# Fitting a nanobody to the helices of a recombinase-family protein

A helical protein surface poses a chemical problem for a binder. Its backbone hydrogen bonds are largely satisfied within the helices, so recognition depends on side chains: nonpolar groups must be covered closely without stranding nearby charges away from water. Here the target is a resolvase/invertase-type recombinase catalytic domain-containing protein from Phyllobacterium, and the binder is a nanobody (VHH) with three binding loops, CDR1, CDR2 and CDR3.

Target sequence: MESILLMIAIDFHEQARREVERLATARTKLKAAGVECRLIDRRLTTAREIEWRLREELLRCPVRTTQDAATKAVHLRQALKHDETTSEASERSL

Starting nanobody: QVQLVESGGGLVQAGGSLRLSCAASGLTIYIIAMAWFRRAPGKEREFVAAIYTRRGPTYYADSVKGRFTISRDHAKNTVSLQMNSLRPEDTAVYYCAAPFLFAGRGIRDEGAYDYWGQGTRVTVSA

The predicted pose of the binder on its target:
């Protein structure tokens, strides 16, 4: 039961991460085309906030087995890798 | 941010069937689960069924298990409740509900749900 809840939390966080990537990519294309980006910047800000909240919920998700702990860690490591490719300024000690 | 609209209610004789639908709009990519609750006249709202929207188990109240089936439309913005072998005690207003951003709360718990539809009436005559 708890392993399935962890997998669901991972799935939703991954979906939120992908939405941030989708919007960031779209913003890059609009900027290159000289199009005003105000609307997409607002959507991107919202998407990043939601991704961060889902990341926090995932961090607090309990794990019962070594396998689940490893699965959670692999997913979070991938999320950190993407943060470094899309933003260098987000490193904070919290 | 999310709007939920139920449909499919109506009058049906005992032993009959109905299919309810719940259409979600807005920021639906963040909805982890969807559920059906019902309120019979003079009673408190009670859990009926729930489903995780991407994958995971389904849940049913004991009173409907084996008769009702919750499912997700492939379109992913619609959840359905197939109600078979209906009984007069199934008469109620049926509500669709969804949480926002919370994992780990009880999926059967009314308090876990942030968004609610207006409800659709189901009347089962004897």

All structures and binding outcomes are computed rather than measured. Residues are numbered sequentially along each chain, not by an antibody convention. Each trial edits the best design so far, called the reference, and is compared with it.

## The three binding loops

The first reference is the starting nanobody, which has no reliable modelled position on the target.

In trial 1, when p.Arg105Glu is introduced into CDR3, the predicted complex is weaker. The edit reverses a charge, but neither design is placed securely enough for contacts to explain the result.

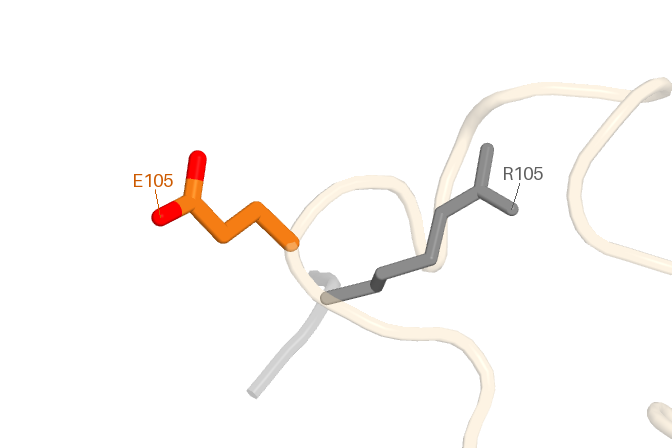
Close-up of p.Arg105Glu, with the old side chain gray and the new one orange; target residues, blue in other close-ups, are too distant to appear. Here and below, any dashes link polar atoms that lie close in one sampled model; the description keeps to bonds found in a majority of the models.

In trial 2, the CDR1 edit p.Ile32Leu decreases the binder's predicted affinity. Leucine keeps the size and nonpolar character of isoleucine but branches one carbon farther from the backbone. The binding geometry remains uncertain.

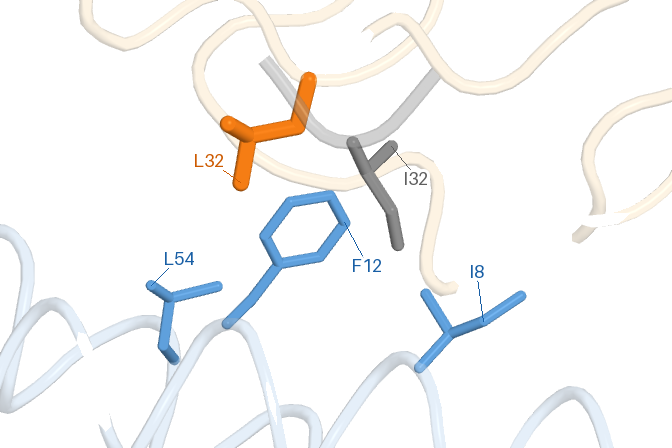
The p.Ile32Leu edit with target Ile8, Phe12 and Leu54.

In trial 3, the computed effect of p.Ile31Phe on binding is detrimental. An aromatic ring replaces a smaller aliphatic group in CDR1, again with no dependable contacts to interpret.

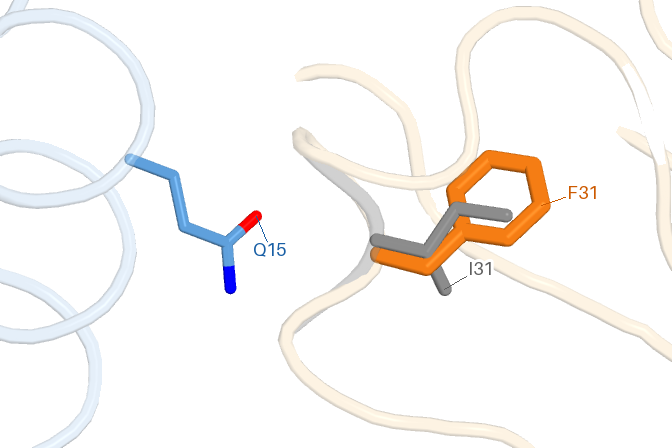
The p.Ile31Phe edit with target Gln15, the old binder superposed on the new pose.

In trial 4, introducing p.Ile32Leu/p.Tyr52Asn weakens the modelled complex, whose arrangement is still unresolved. The second edit exchanges a CDR2 ring for a small amide. Because the leucine edit is unfavorable alone, the asparagine cannot be singled out for blame.

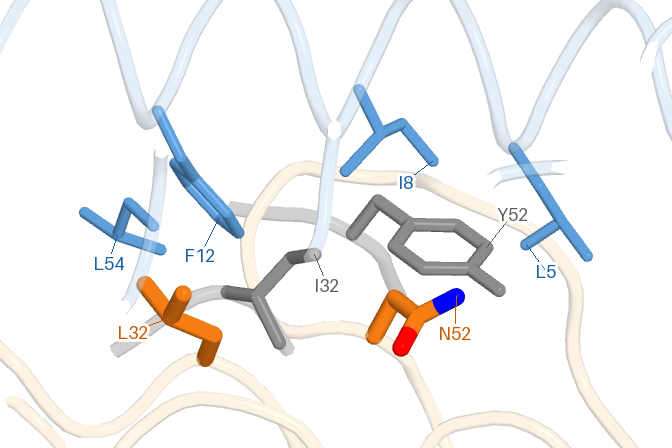
The p.Ile32Leu/p.Tyr52Asn edits with target Leu5, Ile8, Phe12 and Leu54.

In trial 5, p.Pro57Val greatly increases the binder's predicted affinity. The nanobody now takes a defined position, with Val57 of CDR2 against target Ile4 and Ile8. These lie one helical turn apart and form a nonpolar ridge suited to valine. Removing proline also frees the backbone, so the gain may reflect loop shape as well as packing. This design becomes the reference.

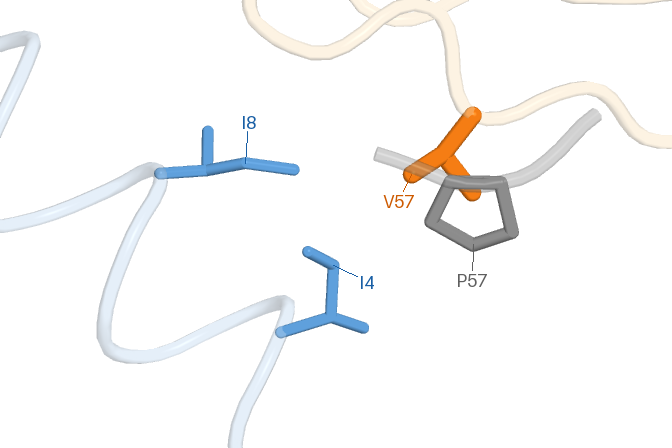
The p.Pro57Val edit with target Ile4 and Ile8.

## CDR1 and the flanking CDR3

In trial 6, p.Ile32Leu, now alongside Val57, has a strongly detrimental effect on predicted binding. In the reference, binder Ile32 rests against target Ile8 and Phe12; with leucine, the nanobody can no longer be placed reliably. Since the two residues are isomers, shape probably matters here beyond hydrophobicity.

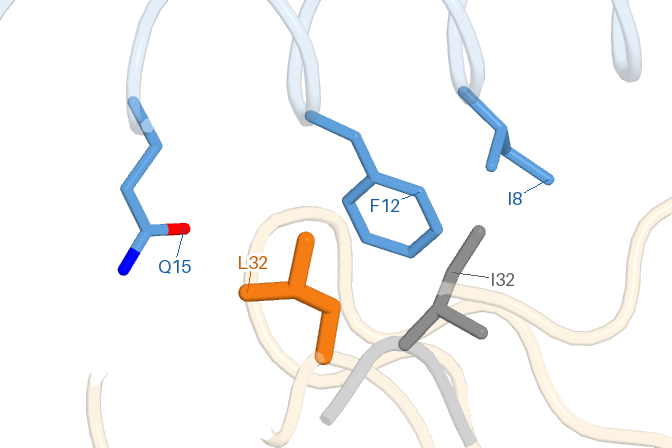
The p.Ile32Leu edit with target Ile8, Phe12 and Gln15.

In trial 7, when p.Tyr30Leu is introduced, the predicted complex is much weaker. Binder Tyr30 lies against target Ile50, whereas the leucine variant has no well-defined position. Leucine is nonpolar, but may be a poor substitute for the broad face of a ring.

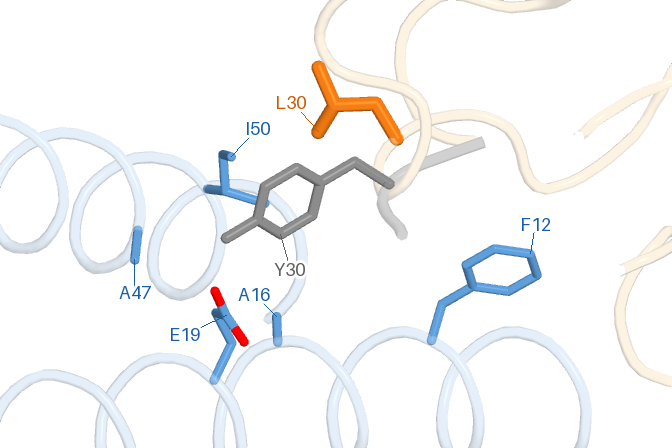
The p.Tyr30Leu edit with target Phe12, Ala16, Glu19, Ala47 and Ile50.

In trial 8, p.Ile29Val/p.Leu101Thr sharply decreases computed affinity. Binder Ile29 contacts target Glu19 and makes a backbone hydrogen bond to Gln15, while Leu101 of CDR3 leans on target Arg53. Such charged residues have methylene groups that can support nonpolar packing. Both edits shorten a side chain and the binding geometry becomes uncertain, but their contributions cannot be separated.

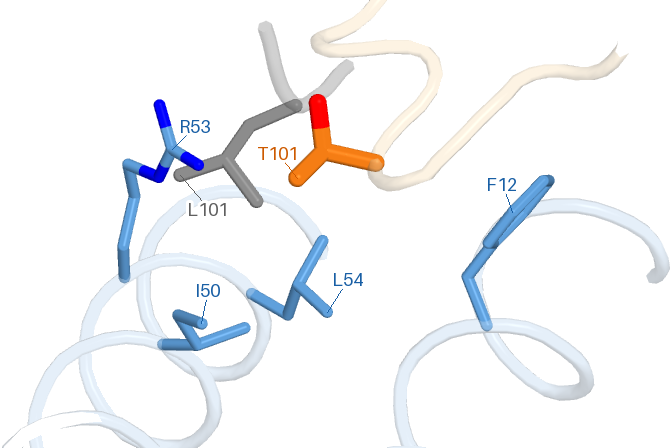
The p.Leu101Thr edit with target Phe12, Ile50, Arg53 and Leu54.

In trial 9, the modelled effect of p.Ile29Phe on binding is strongly detrimental. The contacts with target Gln15 and Glu19 give way to an unsettled arrangement. Phenylalanine retains the backbone groups needed for the hydrogen bond, which suggests that its bulk or shape is the difficulty.

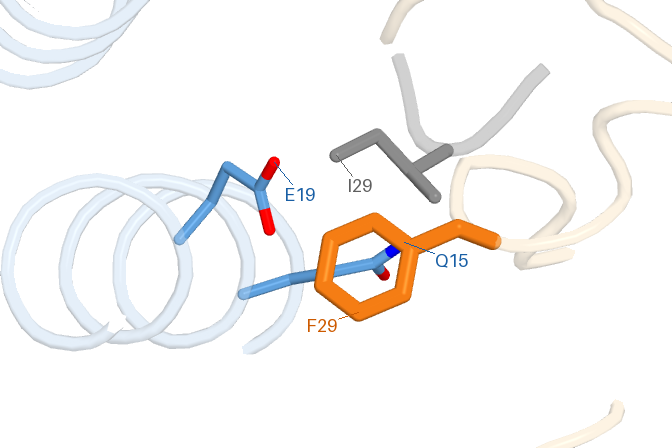
The p.Ile29Phe edit with target Gln15 and Glu19.

In trial 10, when p.Gly111Ser is introduced into CDR3, the predicted complex is about as tight as before. Neither glycine nor serine makes lasting contact with the target. Binder Ala103 gains a backbone hydrogen bond to target Glu57 without evident benefit, and the edit is not kept.

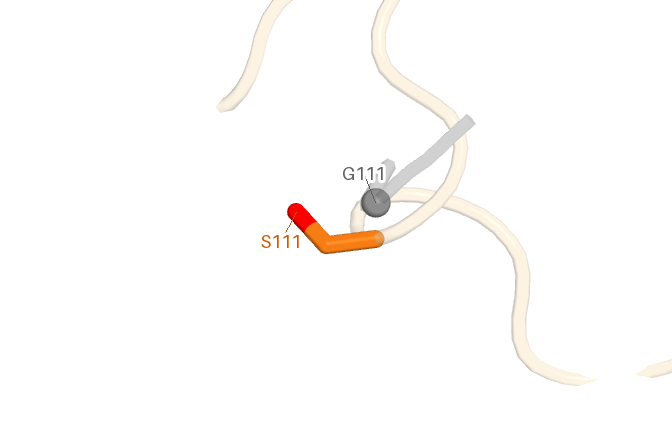
The p.Gly111Ser edit, with no target residue near enough to draw.

In trial 11, p.Tyr30Val greatly decreases the binder's expected affinity. The ring that meets target Ile50 is removed, and no convincing placement remains. With both leucine and valine faring badly, this position appears to need the reach, flat surface or hydroxyl of tyrosine.

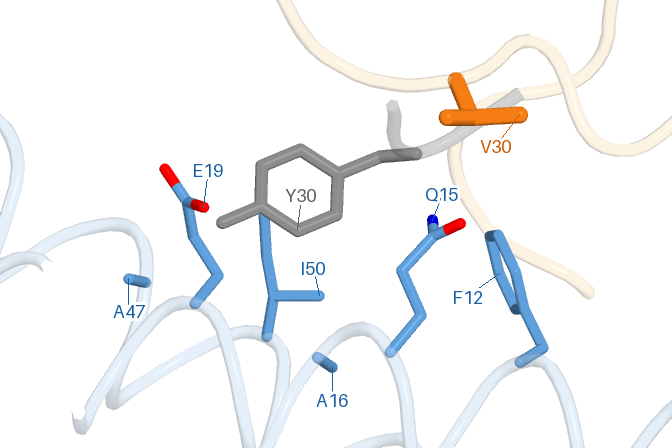
The p.Tyr30Val variant laid onto the reference pose, with target Phe12, Gln15, Ala16, Glu19, Ala47 and Ile50.

In trial 12, the effect of p.Ile32His on predicted binding is detrimental. Histidine keeps the contact with target Phe12 but loses Ile8. Elsewhere, binder Arg54 loses its hydrogen bond to target Gln15 and binder Arg55 leaves target Ile4, although binder Phe102 gains contact with target Ala9. The polar ring seems to shift the interface. It costs less than leucine does in the same reference, again pointing to fit rather than hydrophobicity alone.

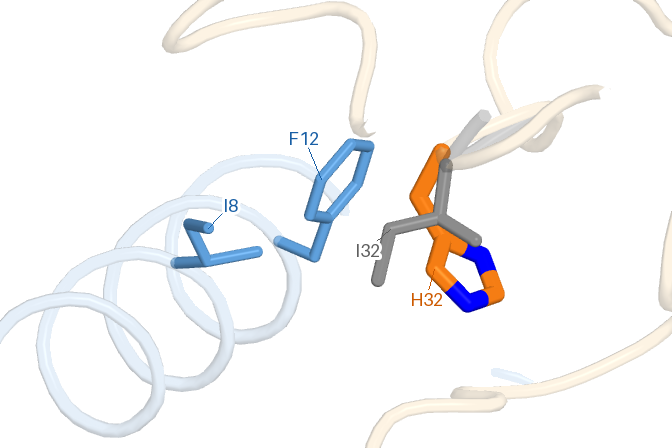
The p.Ile32His edit with target Ile8 and Phe12.

In trial 13, introducing p.Ile31Asp makes the modelled complex much weaker. Binder Ile31 only grazes target Phe12, yet the aspartate variant has no secure position. So slight a contact does not explain the loss. Given that phenylalanine is also unfavorable in the starting design, isoleucine may help to shape CDR1.

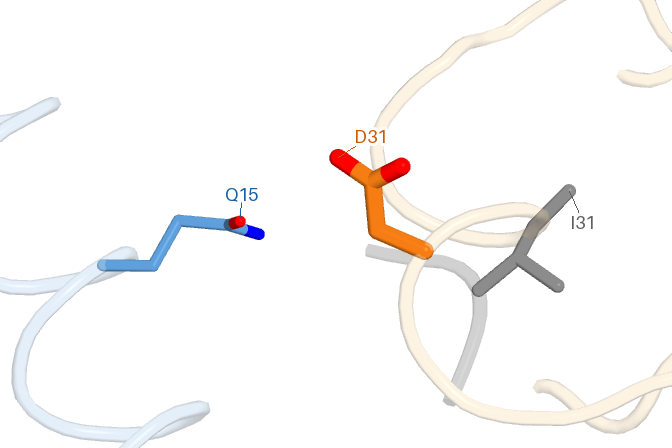
The p.Ile31Asp variant laid onto the reference pose, with target Gln15.

## CDR3, CDR2 and the target's N-terminal helix

In trial 14, p.Phe102Trp/p.Gly104Phe increases the binder's predicted affinity. In the reference, Phe102 only brushes target Glu57 and Gly104 has no consistent partner. Now Trp102 lies against target Ala9, and Phe104 reaches target Met1, Glu57 and Cys61. The added aromatic surface plausibly covers more of the target, with the small alanine leaving room for a large ring. Neither edit is tested alone, so the credit belongs to the pair. Both join Val57 in the reference.

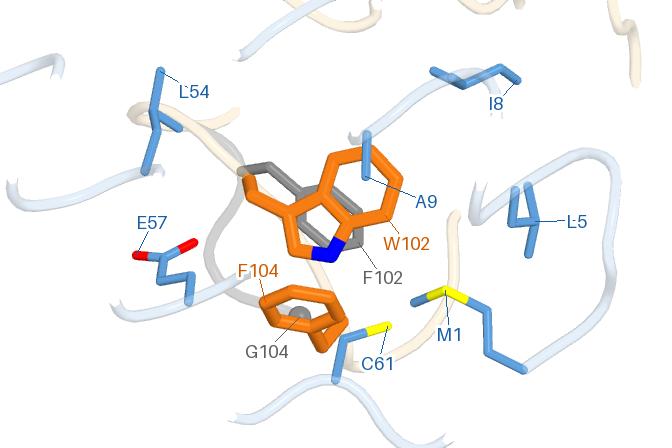
The p.Phe102Trp/p.Gly104Phe edits with target Met1, Leu5, Ile8, Ala9, Leu54, Glu57 and Cys61.

In trial 15, the computed effect of p.Arg105Glu on binding is favorable. Neither side chain holds a contact with the target, but their neighbors rearrange. Binder Trp102 gains target Glu57, binder Phe104 trades target Cys61 for Leu5 and Ile8, and binder Leu101 loses target Leu54. The benefit is probably indirect, perhaps seating Phe104 on the nonpolar side of the helix. That would fit the opposite result in trial 1, where this ring is absent. Glu105 is carried forward.

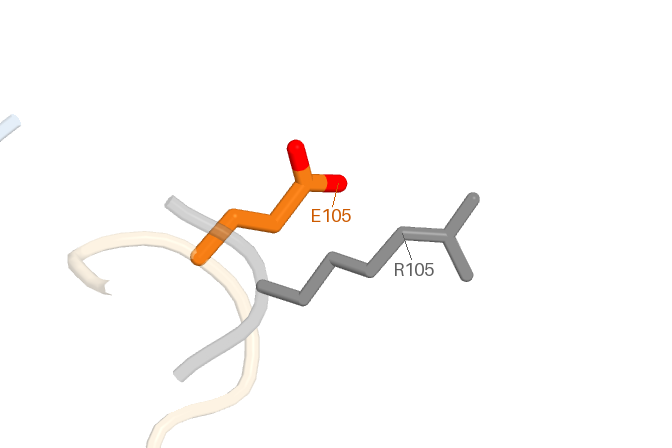
The p.Arg105Glu edit, with no target residue within drawing distance.

In trial 16, when p.Tyr52Ile is introduced, the predicted complex is much weaker. Binder Tyr52 covers target Leu5 and Ile8, whereas the isoleucine variant cannot be positioned with confidence. The ring may span these residues as a shorter side chain cannot, a reading compatible with the asparagine variant in trial 4. Tyrosine stays.

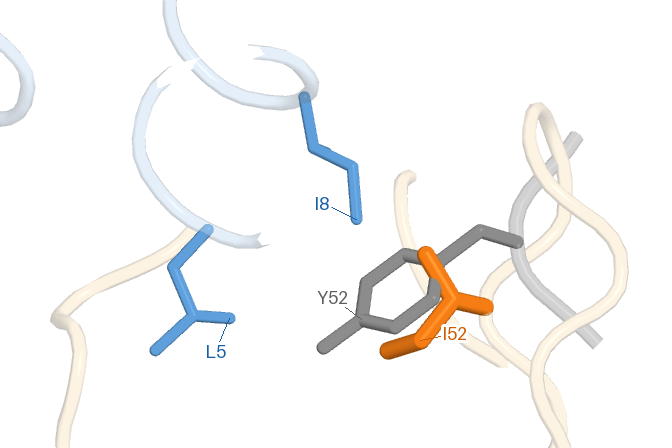
The p.Tyr52Ile edit with target Leu5 and Ile8.

## The assembled interface

The best design is that of trial 15, carrying p.Pro57Val/p.Phe102Trp/p.Gly104Phe/p.Arg105Glu. Its predicted binding is far better than that of the starting nanobody, although confidence in the modelled interface is only moderate.

Final nanobody: QVQLVESGGGLVQAGGSLRLSCAASGLTIYIIAMAWFRRAPGKEREFVAAIYTRRGVTYYADSVKGRFTISRDHAKNTVSLQMNSLRPEDTAVYYCAAPFLWAFEGIRDEGAYDYWGQGTRVTVSA

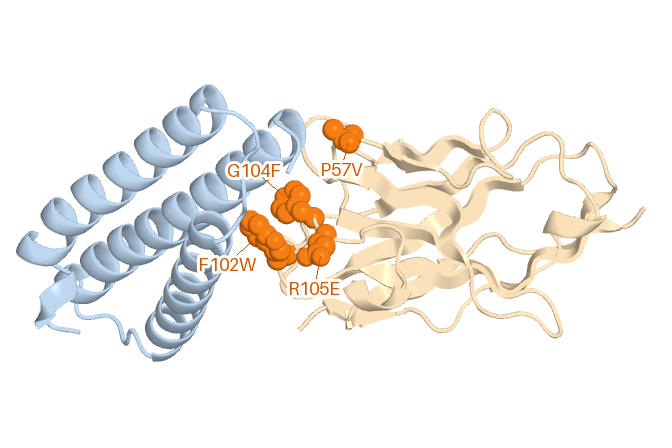
The whole final complex, with the target pale blue, the binder pale orange and the side chains that differ from the start as orange spheres.

The predictions favor a binder that closely covers the nonpolar side of the target's N-terminal helix, especially around Ile8. On the binder, this calls for β-branched Ile32 and Val57, aromatic Tyr52, and the pair of rings Trp102 and Phe104, with Glu105 helping once these are present. Binder Tyr30 and Leu101 extend the packing to target Ile50, and Leu101 also meets target Arg53.

Along the polar border, binder Arg55 forms a salt bridge with target Asp11 while lying against Ile4, Met7 and Ile8. Binder Arg54 and the Ile29 backbone hydrogen-bond to target Gln15. Neither arginine is varied, so their value is inferred from contacts alone.

The predictions disfavor proline at binder position 57, aliphatic replacements for Tyr30 or Tyr52, and the substitutions tried at Ile29, Ile31 and Ile32. At these positions, they favor a particular side-chain shape over nonpolar character alone.